User: What surface of the target does this minibinder cover?

Model: It covers a patch of strands, loops and a short helix on an ADP-ribosyl-(dinitrogen reductase) hydrolase from Pseudomonadota, where aromatic side chains lie among polar groups. All structures and binding outcomes here are predicted, not measured.

User: The target is MKNLITSQSVLDHIWEKHQLRRVDVEECFLNHFESKYIEDDRTKNKTNPPTYWFISENHQSVRLKVACVFKDGHVYLKTAYPPNEVELSIYNNSK

The starting binder, 92 residues long, is QKKAKSLANLTKKERIERLIAYLKNMIKLYGMAVKDYAEGAKEAKKELKKGPSEEGRQKLKDDETNVKTNAKQRKKEIKQLKEAEEELKKLQ

The two are predicted to dock like this:
């Protein structure tokens, strides 16, 4: 996925906290058949790019939340981690 | 829900079907981003009418740039989707 940008600080964070690598994120995008994305609208301000998140799985069927922004035709990873039950409920109940 | 499957285990037809689903997905995401940046630019223009601001001018410039760059990428992926759909037809 050439369009996916992962800074070293984001990669270090998701590895340190969740033992996730870039490939896990790429697999989540590949496996996201539902085409459902949630915009994080709690931070409506003029200076922040919109953040989108979704729930998908890697190729080991590990359920993961992926959060990203779109800038300059690229997808910037913000974070990835196993979702909690509240996040699953929000995702499953959204259109 | 359909479970994820390793690319190594997929037929050529199944690989193309996954690519099509992925491209439709990304086309939708880039479309949402373009729409949001366009609204951001509209809001930045309104704020600049209230008074000049370097932050406001920079935000307007950034949002307008991102409308163009993300729309360009979306268009590229629409072309890739059409190509993948034609390849799928050859396998049916």
């Amino acid at each position: 996925m050439k369009n996916l940008i992962t800074s070293q600080s984001v990669l270090d964070h998701i590895w340190e906290k969740h033992q996730l690598r870039r490939v896990d994120v790429e697999e989540c995008f590949l496996n996201h058949f539902e085409s459902k994305y949630i915009e994080d609208d709690r931070t409506k301000n003029k200076t922040n790019p919109p953040t989108y998140w979704f729930i998908s799985e890697n190729h080991q069927s590990v359920r993961l939340k992926v959060a990203c922004v779109f800038k300059d035709g690229h997808v910037y990873l913000k974070t990835a981690y196993p979702p909690n039950e509240v996040e699953l409920s929000i995702y499953n109940n959204s259109k | 829900q359909k479970k994820a499957k390793s690319l190594a285990n997929l037929t050529k037809k199944e690989r193309i079907e996954r690519l099509i689903a992925y491209l439709k997905n990304m086309i939708k995401l880039y479309g949402m981003a373009v729409k949001d940046y366009a609204e951001g630019a509209k809001e930045a223009k309104k704020e600049l009418k209230k008074g000049p601001s370097e932050e406001g001018r920079q935000k307007l410039k950034d949002d307008e740039t991102n409308v163009k760059t993300n729309a360009k990428q979306r268009k590229k992926e629409i072309k890739q989707l059409k190509e993948a759909e034609e390849e799928l037809k050859k396998l049916q």

In the binder's first helix, Asn25 hydrogen-bonds to target His32, Ser35 and Tyr37, and Tyr30 packs on target Phe70 and bonds to the Gly73 backbone. Lys59, in the second helix, grazes target Lys46. Where does Asn25 to Asp, Tyr30 to Phe and Lys59 to Met stand against the start?

Model: Behind it in predicted binding, so the start remains the working design. Asp25 keeps its partners and Met59 hardly reaches the target. Phe30 still packs but has no hydroxyl for target Gly73, a possible cost that this combination doesn't isolate.

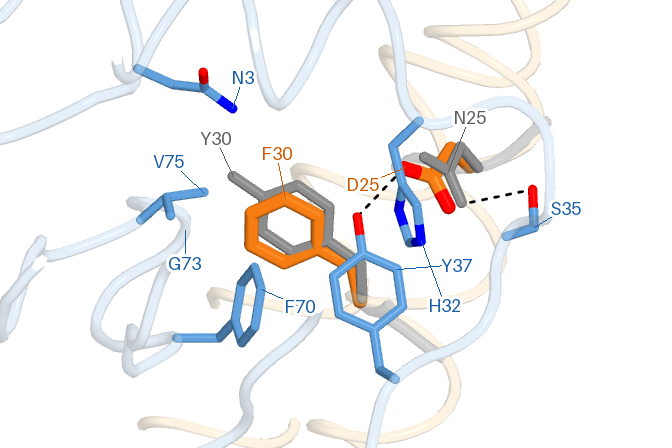
Asn25 to Asp and Tyr30 to Phe near target Ser35, Tyr37, Phe70 and Gly73, with old side chains gray, new ones orange and target residues blue. These views use one predicted model apiece and draw its polar contacts as dashes; the text follows the consensus of the predictions, so the two can differ.

User: Binder Ala33, in the first helix, rests on target Phe70. What happens with Ala33 to Met?

Model: Predicted binding gets much weaker, and no reliable complex emerges. Alanine probably lets the helix lie close to that ring, where methionine fits poorly.

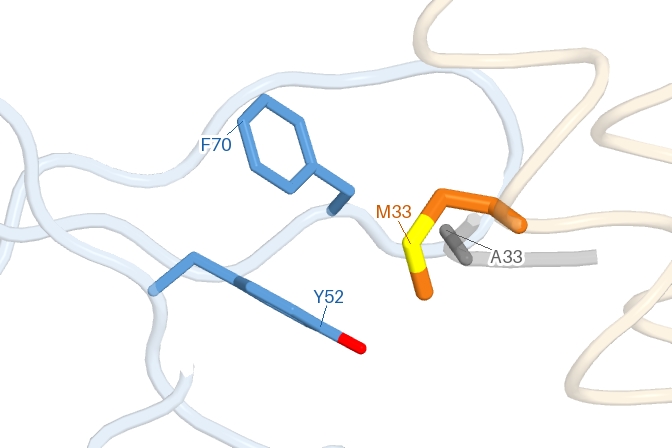
Ala33 to Met beside target Tyr52 and Phe70.

User: Binder Ala4, in the opening loop, brushes target His59. In the second helix, Thr69 packs on target Asp72 and Asn70 bonds to the Gly73 backbone. Keep, cut or indifferent on Ala4 to Tyr, Thr69 to Gln and Asn70 to Glu?

Model: Cut; modelled binding worsens sharply and the placement becomes uncertain. Glu70 would lack asparagine's hydrogen-bond donor and bring negative charge near target Asp72, though any of the mutations could be responsible.

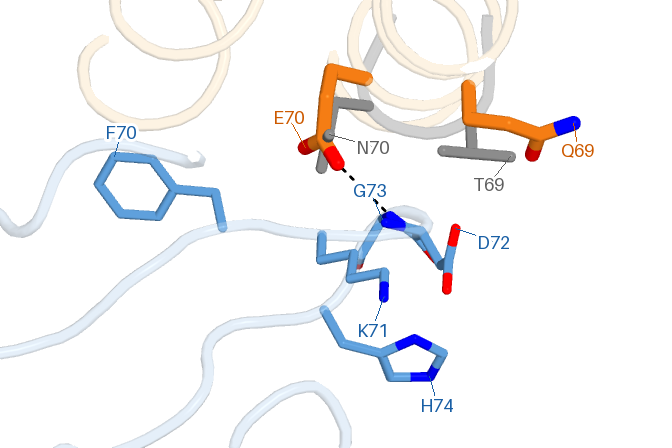
Asn70 to Glu and Thr69 to Gln near target Asp72 and Gly73.

User: Estimate the effect of Asn25 to Tyr, Ala33 to Leu and Thr69 to Lys, at the binder's contacts with target Ser35, Phe70 and Asp72 respectively.

Model: They are expected to impair binding severely, leaving no dependable pose. Each adds bulk at a close contact, so crowding is plausible.

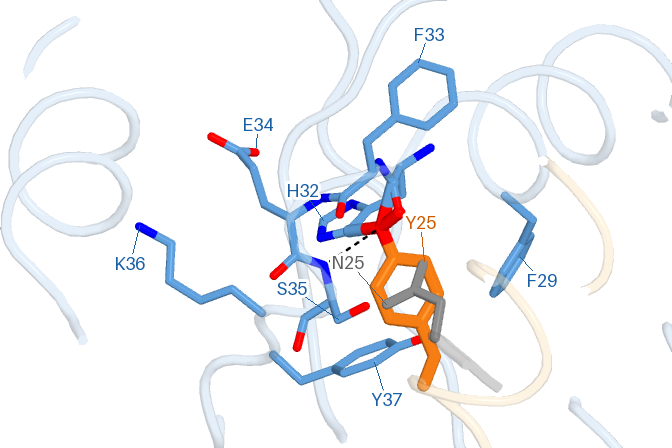
Asn25 to Tyr among target His32, Ser35 and Tyr37.

User: Evaluate Thr69 to Ala alone, at that same contact with target Asp72.

Model: It outperforms the start in the predictions and becomes the working design. Ala69 still packs on target Asp72. The contacts don't explain the gain, but alanine favors helices more than threonine does and may sit more easily against this loop.

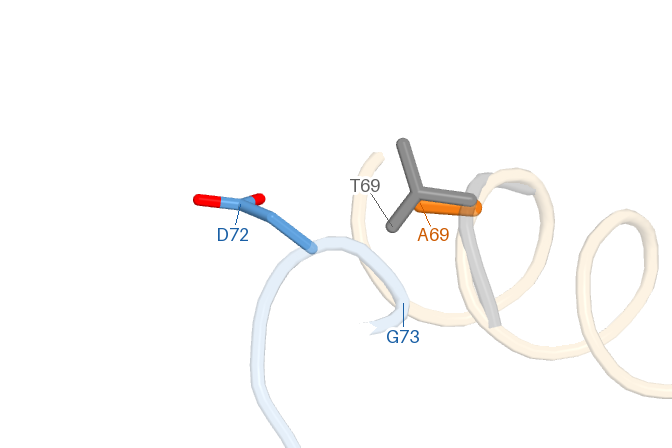
Thr69 to Ala beside target Asp72 and Gly73.

User: Binder Tyr22, in the first helix, packs on target Phe29 and Leu30. Where does Tyr22 to Phe stand?

Model: Level with the working design in predicted binding, so it isn't adopted. Phe22 keeps that packing and adds target Met1, suggesting the hydroxyl is dispensable on this greasy patch.

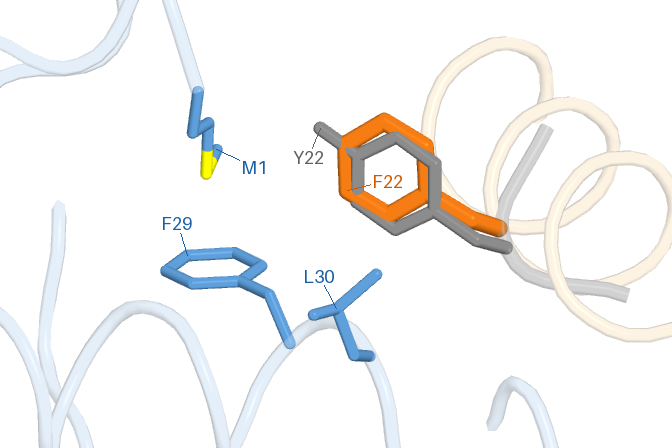
Tyr22 to Phe against target Met1, Phe29 and Leu30.

User: Binder Leu29, in the first helix, packs on target Tyr37, Tyr52 and Phe70. Tyr30 lies on target Phe70 and Gly73, and Lys59 now skims target Asn48. What happens with Leu29 to Val, Tyr30 to Thr and Lys59 to Arg?

Model: Computed binding falls steeply, without a trustworthy arrangement. Valine and threonine branch close to the backbone, which suits helices poorly, and Thr30 gives up an aromatic ring. Either could contribute.

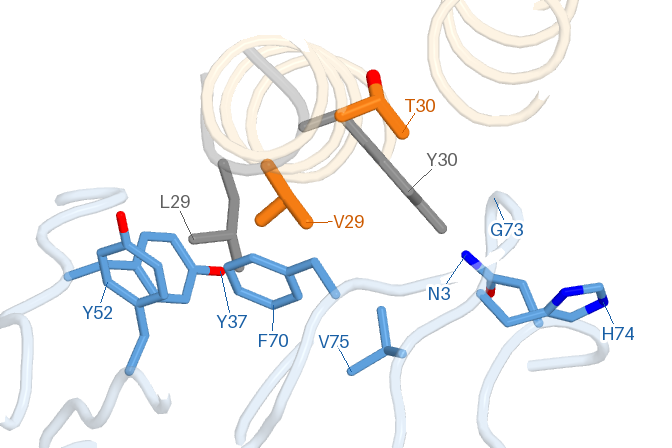
Leu29 to Val and Tyr30 to Thr near target Tyr37, Tyr52, Phe70 and Gly73.

User: Binder Lys3, in the opening loop, has no lasting target contact. Your call on Lys3 to Arg?

Model: Indifferent; predicted binding is flat, and Lys3 stays. Arg3 only grazes target Phe33 and Glu57, so swapping positive charges at this fringe seems to matter little.

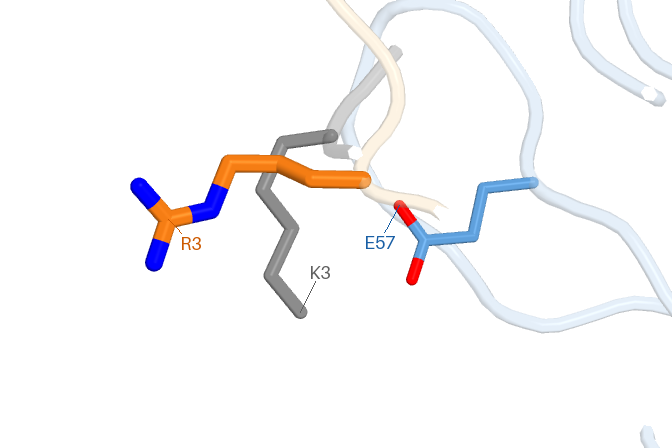
Lys3 to Arg near target Glu57.

User: Binder Asn25 now packs on target His32 and bonds to Ser35, Leu29 meets the target's aromatic cluster, and Lys59 skims target Asn48. Your estimate for Asn25 to His, Leu29 to Ile and Lys59 to Ile?

Model: A large predicted impairment, with no convincing docking. A ring at 25 may overfill a polar site, or isoleucine may fit badly at 29; these mutations can't be separated.

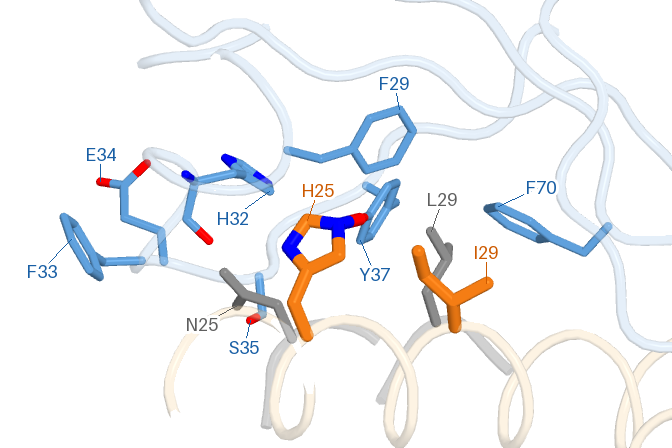
Asn25 to His and Leu29 to Ile near target His32, Ser35, Tyr37 and Phe70.

User: Binder Glu77, in the second helix, hydrogen-bonds to target Asn3. How does Glu77 to Tyr compare?

Model: It probably underperforms the working design. Tyr77 still bonds to target Asn3, and binder Gln73 joins in, but binder Met26 loses target Phe70 and binder Tyr37 loses target Pro49. The ring may shift the binder enough to loosen packing elsewhere.

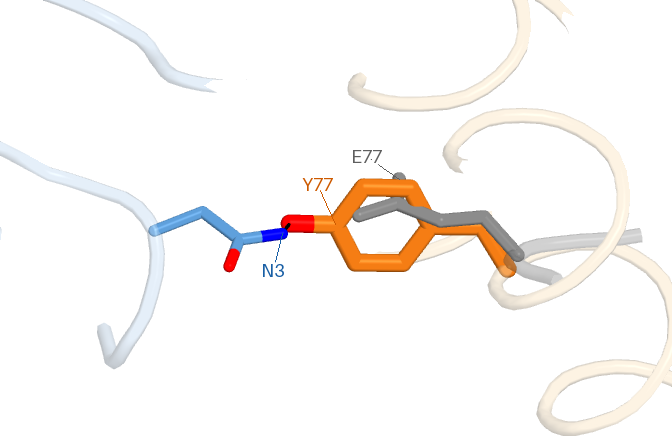
Glu77 to Tyr beside target Asn3.

User: Binder Lys28 bonds to the target Ser35 backbone, while Leu29 and Ala33 share target Phe70. Where does Lys28 to Ile, Leu29 to Met and Ala33 to His stand?

Model: Behind the working design, by prediction. Met29 keeps leucine's partners, and His33 packs on target Tyr52, Val69 and Phe70, bonding to the last one's backbone. So a larger residue can fit at 33. Ile28 packs on target Ser35 and Tyr37 but forfeits the hydrogen bond, which may help offset the added contacts.

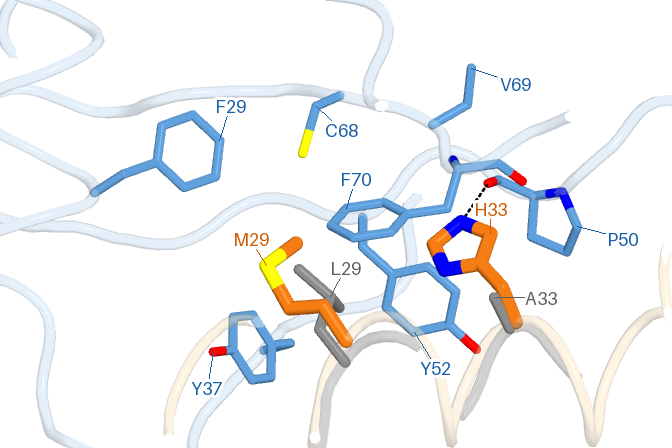
Leu29 to Met and Ala33 to His near target Tyr37, Tyr52, Val69 and Phe70.

User: Binder Leu7, in the opening loop, brushes target His59, Leu29 faces the aromatic cluster, and Asn66 bonds to the target Asp72 backbone. What happens with Leu7 to Phe, Leu29 to Lys and Asn66 to Asp?

Model: Expected binding weakens greatly, and the complex is poorly defined. Lys29 would bury a charge among rings, and Asp66 would face another acid. Both are plausible penalties.

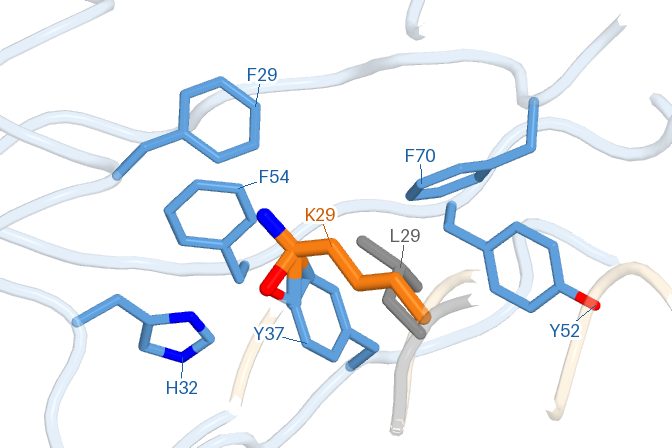
Leu29 to Lys among target Tyr37, Tyr52 and Phe70.

User: In the binder's first helix, Arg18 hydrogen-bonds to target Asn31, and Met32 packs on target Tyr37 and Tyr52. Glu55, in the second, has no regular partner. Keep or cut Arg18 to Lys, Met32 to Ile and Glu55 to Lys?

Model: Cut; predicted binding worsens. Lys18 loses the hydrogen bond, Ile32 retains only target Tyr52, and Lys55 stays clear of the target. Shorter reach at 18 or 32 may explain it.

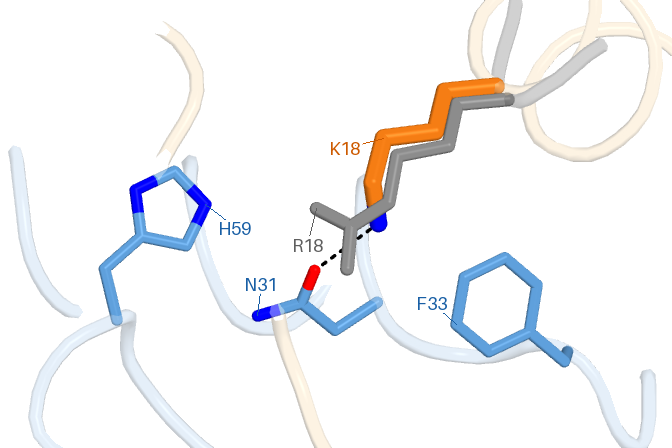
Arg18 to Lys near target Asn31, Phe33 and His59.

User: Binder Lys2 packs on target Phe33, Ala4 grazes target Asn31, Asn58 and His59, and Leu29 meets target Tyr37, Tyr52 and Phe70. Estimate Lys2 to Asn, Ala4 to Asn and Leu29 to Ala.

Model: Binding is predicted to improve greatly, making this the working design. Asn2 leaves the target, and Asn4 packs on target His59. Ala29 still touches target Tyr37 and Phe70, and binder Met32 now reaches Phe70 too, although binder Met26 loses it. A small residue at 29 may let the helix settle better, but the loop mutations could share the credit.

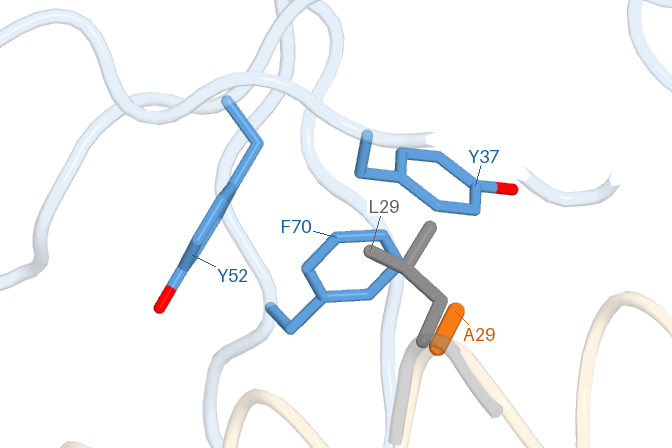
Leu29 to Ala beside target Tyr37, Tyr52 and Phe70.

User: Binder Lys3 now brushes target His59 and Ser61. Binder Tyr22 packs on target Met1 and Leu30 and bonds to Asn3. Binder Tyr37 packs on target Pro49 and Pro50 and bonds to the Phe70 backbone. Evaluate Lys3 to Arg, Tyr22 to Phe and Tyr37 to Gln.

Model: This probably outperforms the working design, and it takes over. Arg3 has no steady contact, and Phe22 drops the Asn3 bond but gains target Phe29. Gln37 keeps the backbone bond without the proline packing, while binder Asp63 gains a bond to target Asn48. The first two mutations were neutral alone in an earlier design, which hints at Gln37 without isolating it.

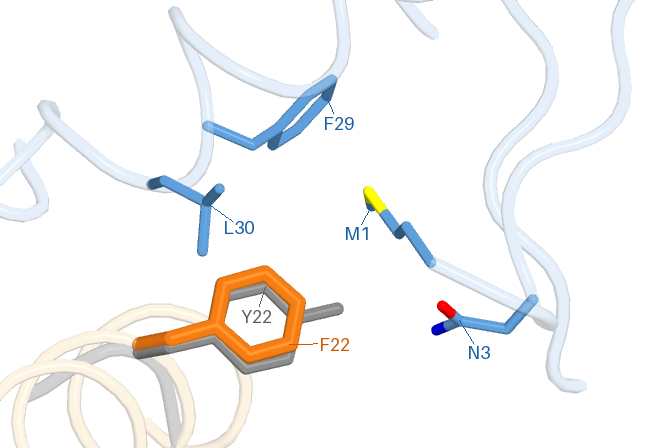
Tyr22 to Phe near target Met1, Asn3, Phe29 and Leu30.

User: Binder Phe22 sits on that greasy patch, Ala29 on target Tyr37 and Phe70, and Gln37 at the Phe70 backbone. Where does Phe22 to Tyr, Ala29 to Met and Gln37 to Tyr stand?

Model: Far behind in predicted binding, so none is kept. The tyrosines regain their earlier contacts and Met29 touches alanine's partners, but binder Asn25 loses its bond to target Ser35, Met32 loses target Phe70, and Asp63 loses target Asn48. Both tyrosines were present in the previous working design, so bulk at 29 is the leading suspect.

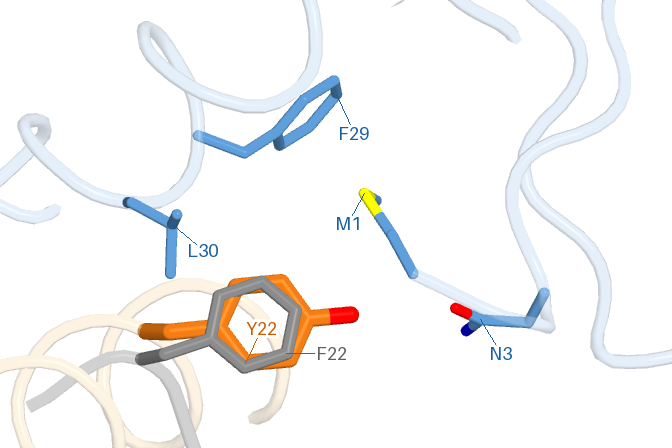
Phe22 to Tyr near target Met1, Asn3, Phe29 and Leu30.

User: Which design is best overall?

Model: The one carrying Lys2 to Asn, Lys3 to Arg, Ala4 to Asn, Tyr22 to Phe, Leu29 to Ala, Tyr37 to Gln and Thr69 to Ala. It is predicted to bind far better than the start, with a confidently modelled interface.

Its sequence is QNRNKSLANLTKKERIERLIAFLKNMIKAYGMAVKDQAEGAKEAKKELKKGPSEEGRQKLKDDETNVKANAKQRKKEIKQLKEAEEELKKLQ

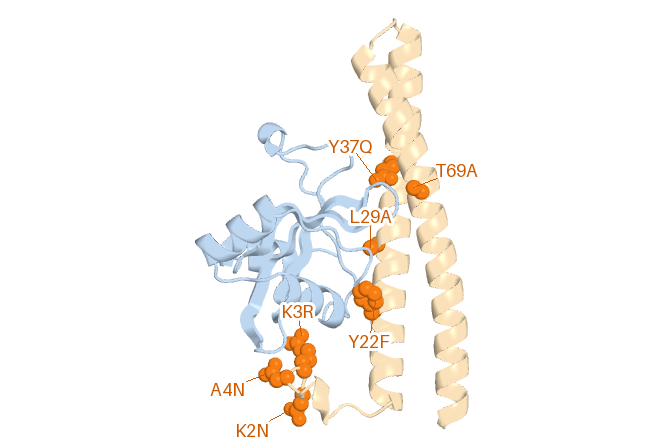
The final complex, with the target pale blue, the binder pale orange and side chains that differ from the start as orange spheres.

User: What does this target want from a binder?

Model: The predictions favor a helix lying close against target Tyr37, Tyr52 and Phe70, with alanine at binder positions 29 and 33 and a flexible methionine at 32. An aromatic ring at 22 covers target Met1, Phe29 and Leu30, and alanine at 69 suits the target's Asp72 loop.

Around that core, they favor hydrogen bonds: binder Asn25 and Lys28 to target Ser35, and binder Tyr30, Gln37, Asn66 and Asn70 to the target backbone from Phe70 to Gly73.

They disfavor methionine at 33 and tyrosine at 77. On less certain evidence from combined mutations, they also argue against bulk at 25, 29 and 69, buried charge at 29, and acids facing target Asp72.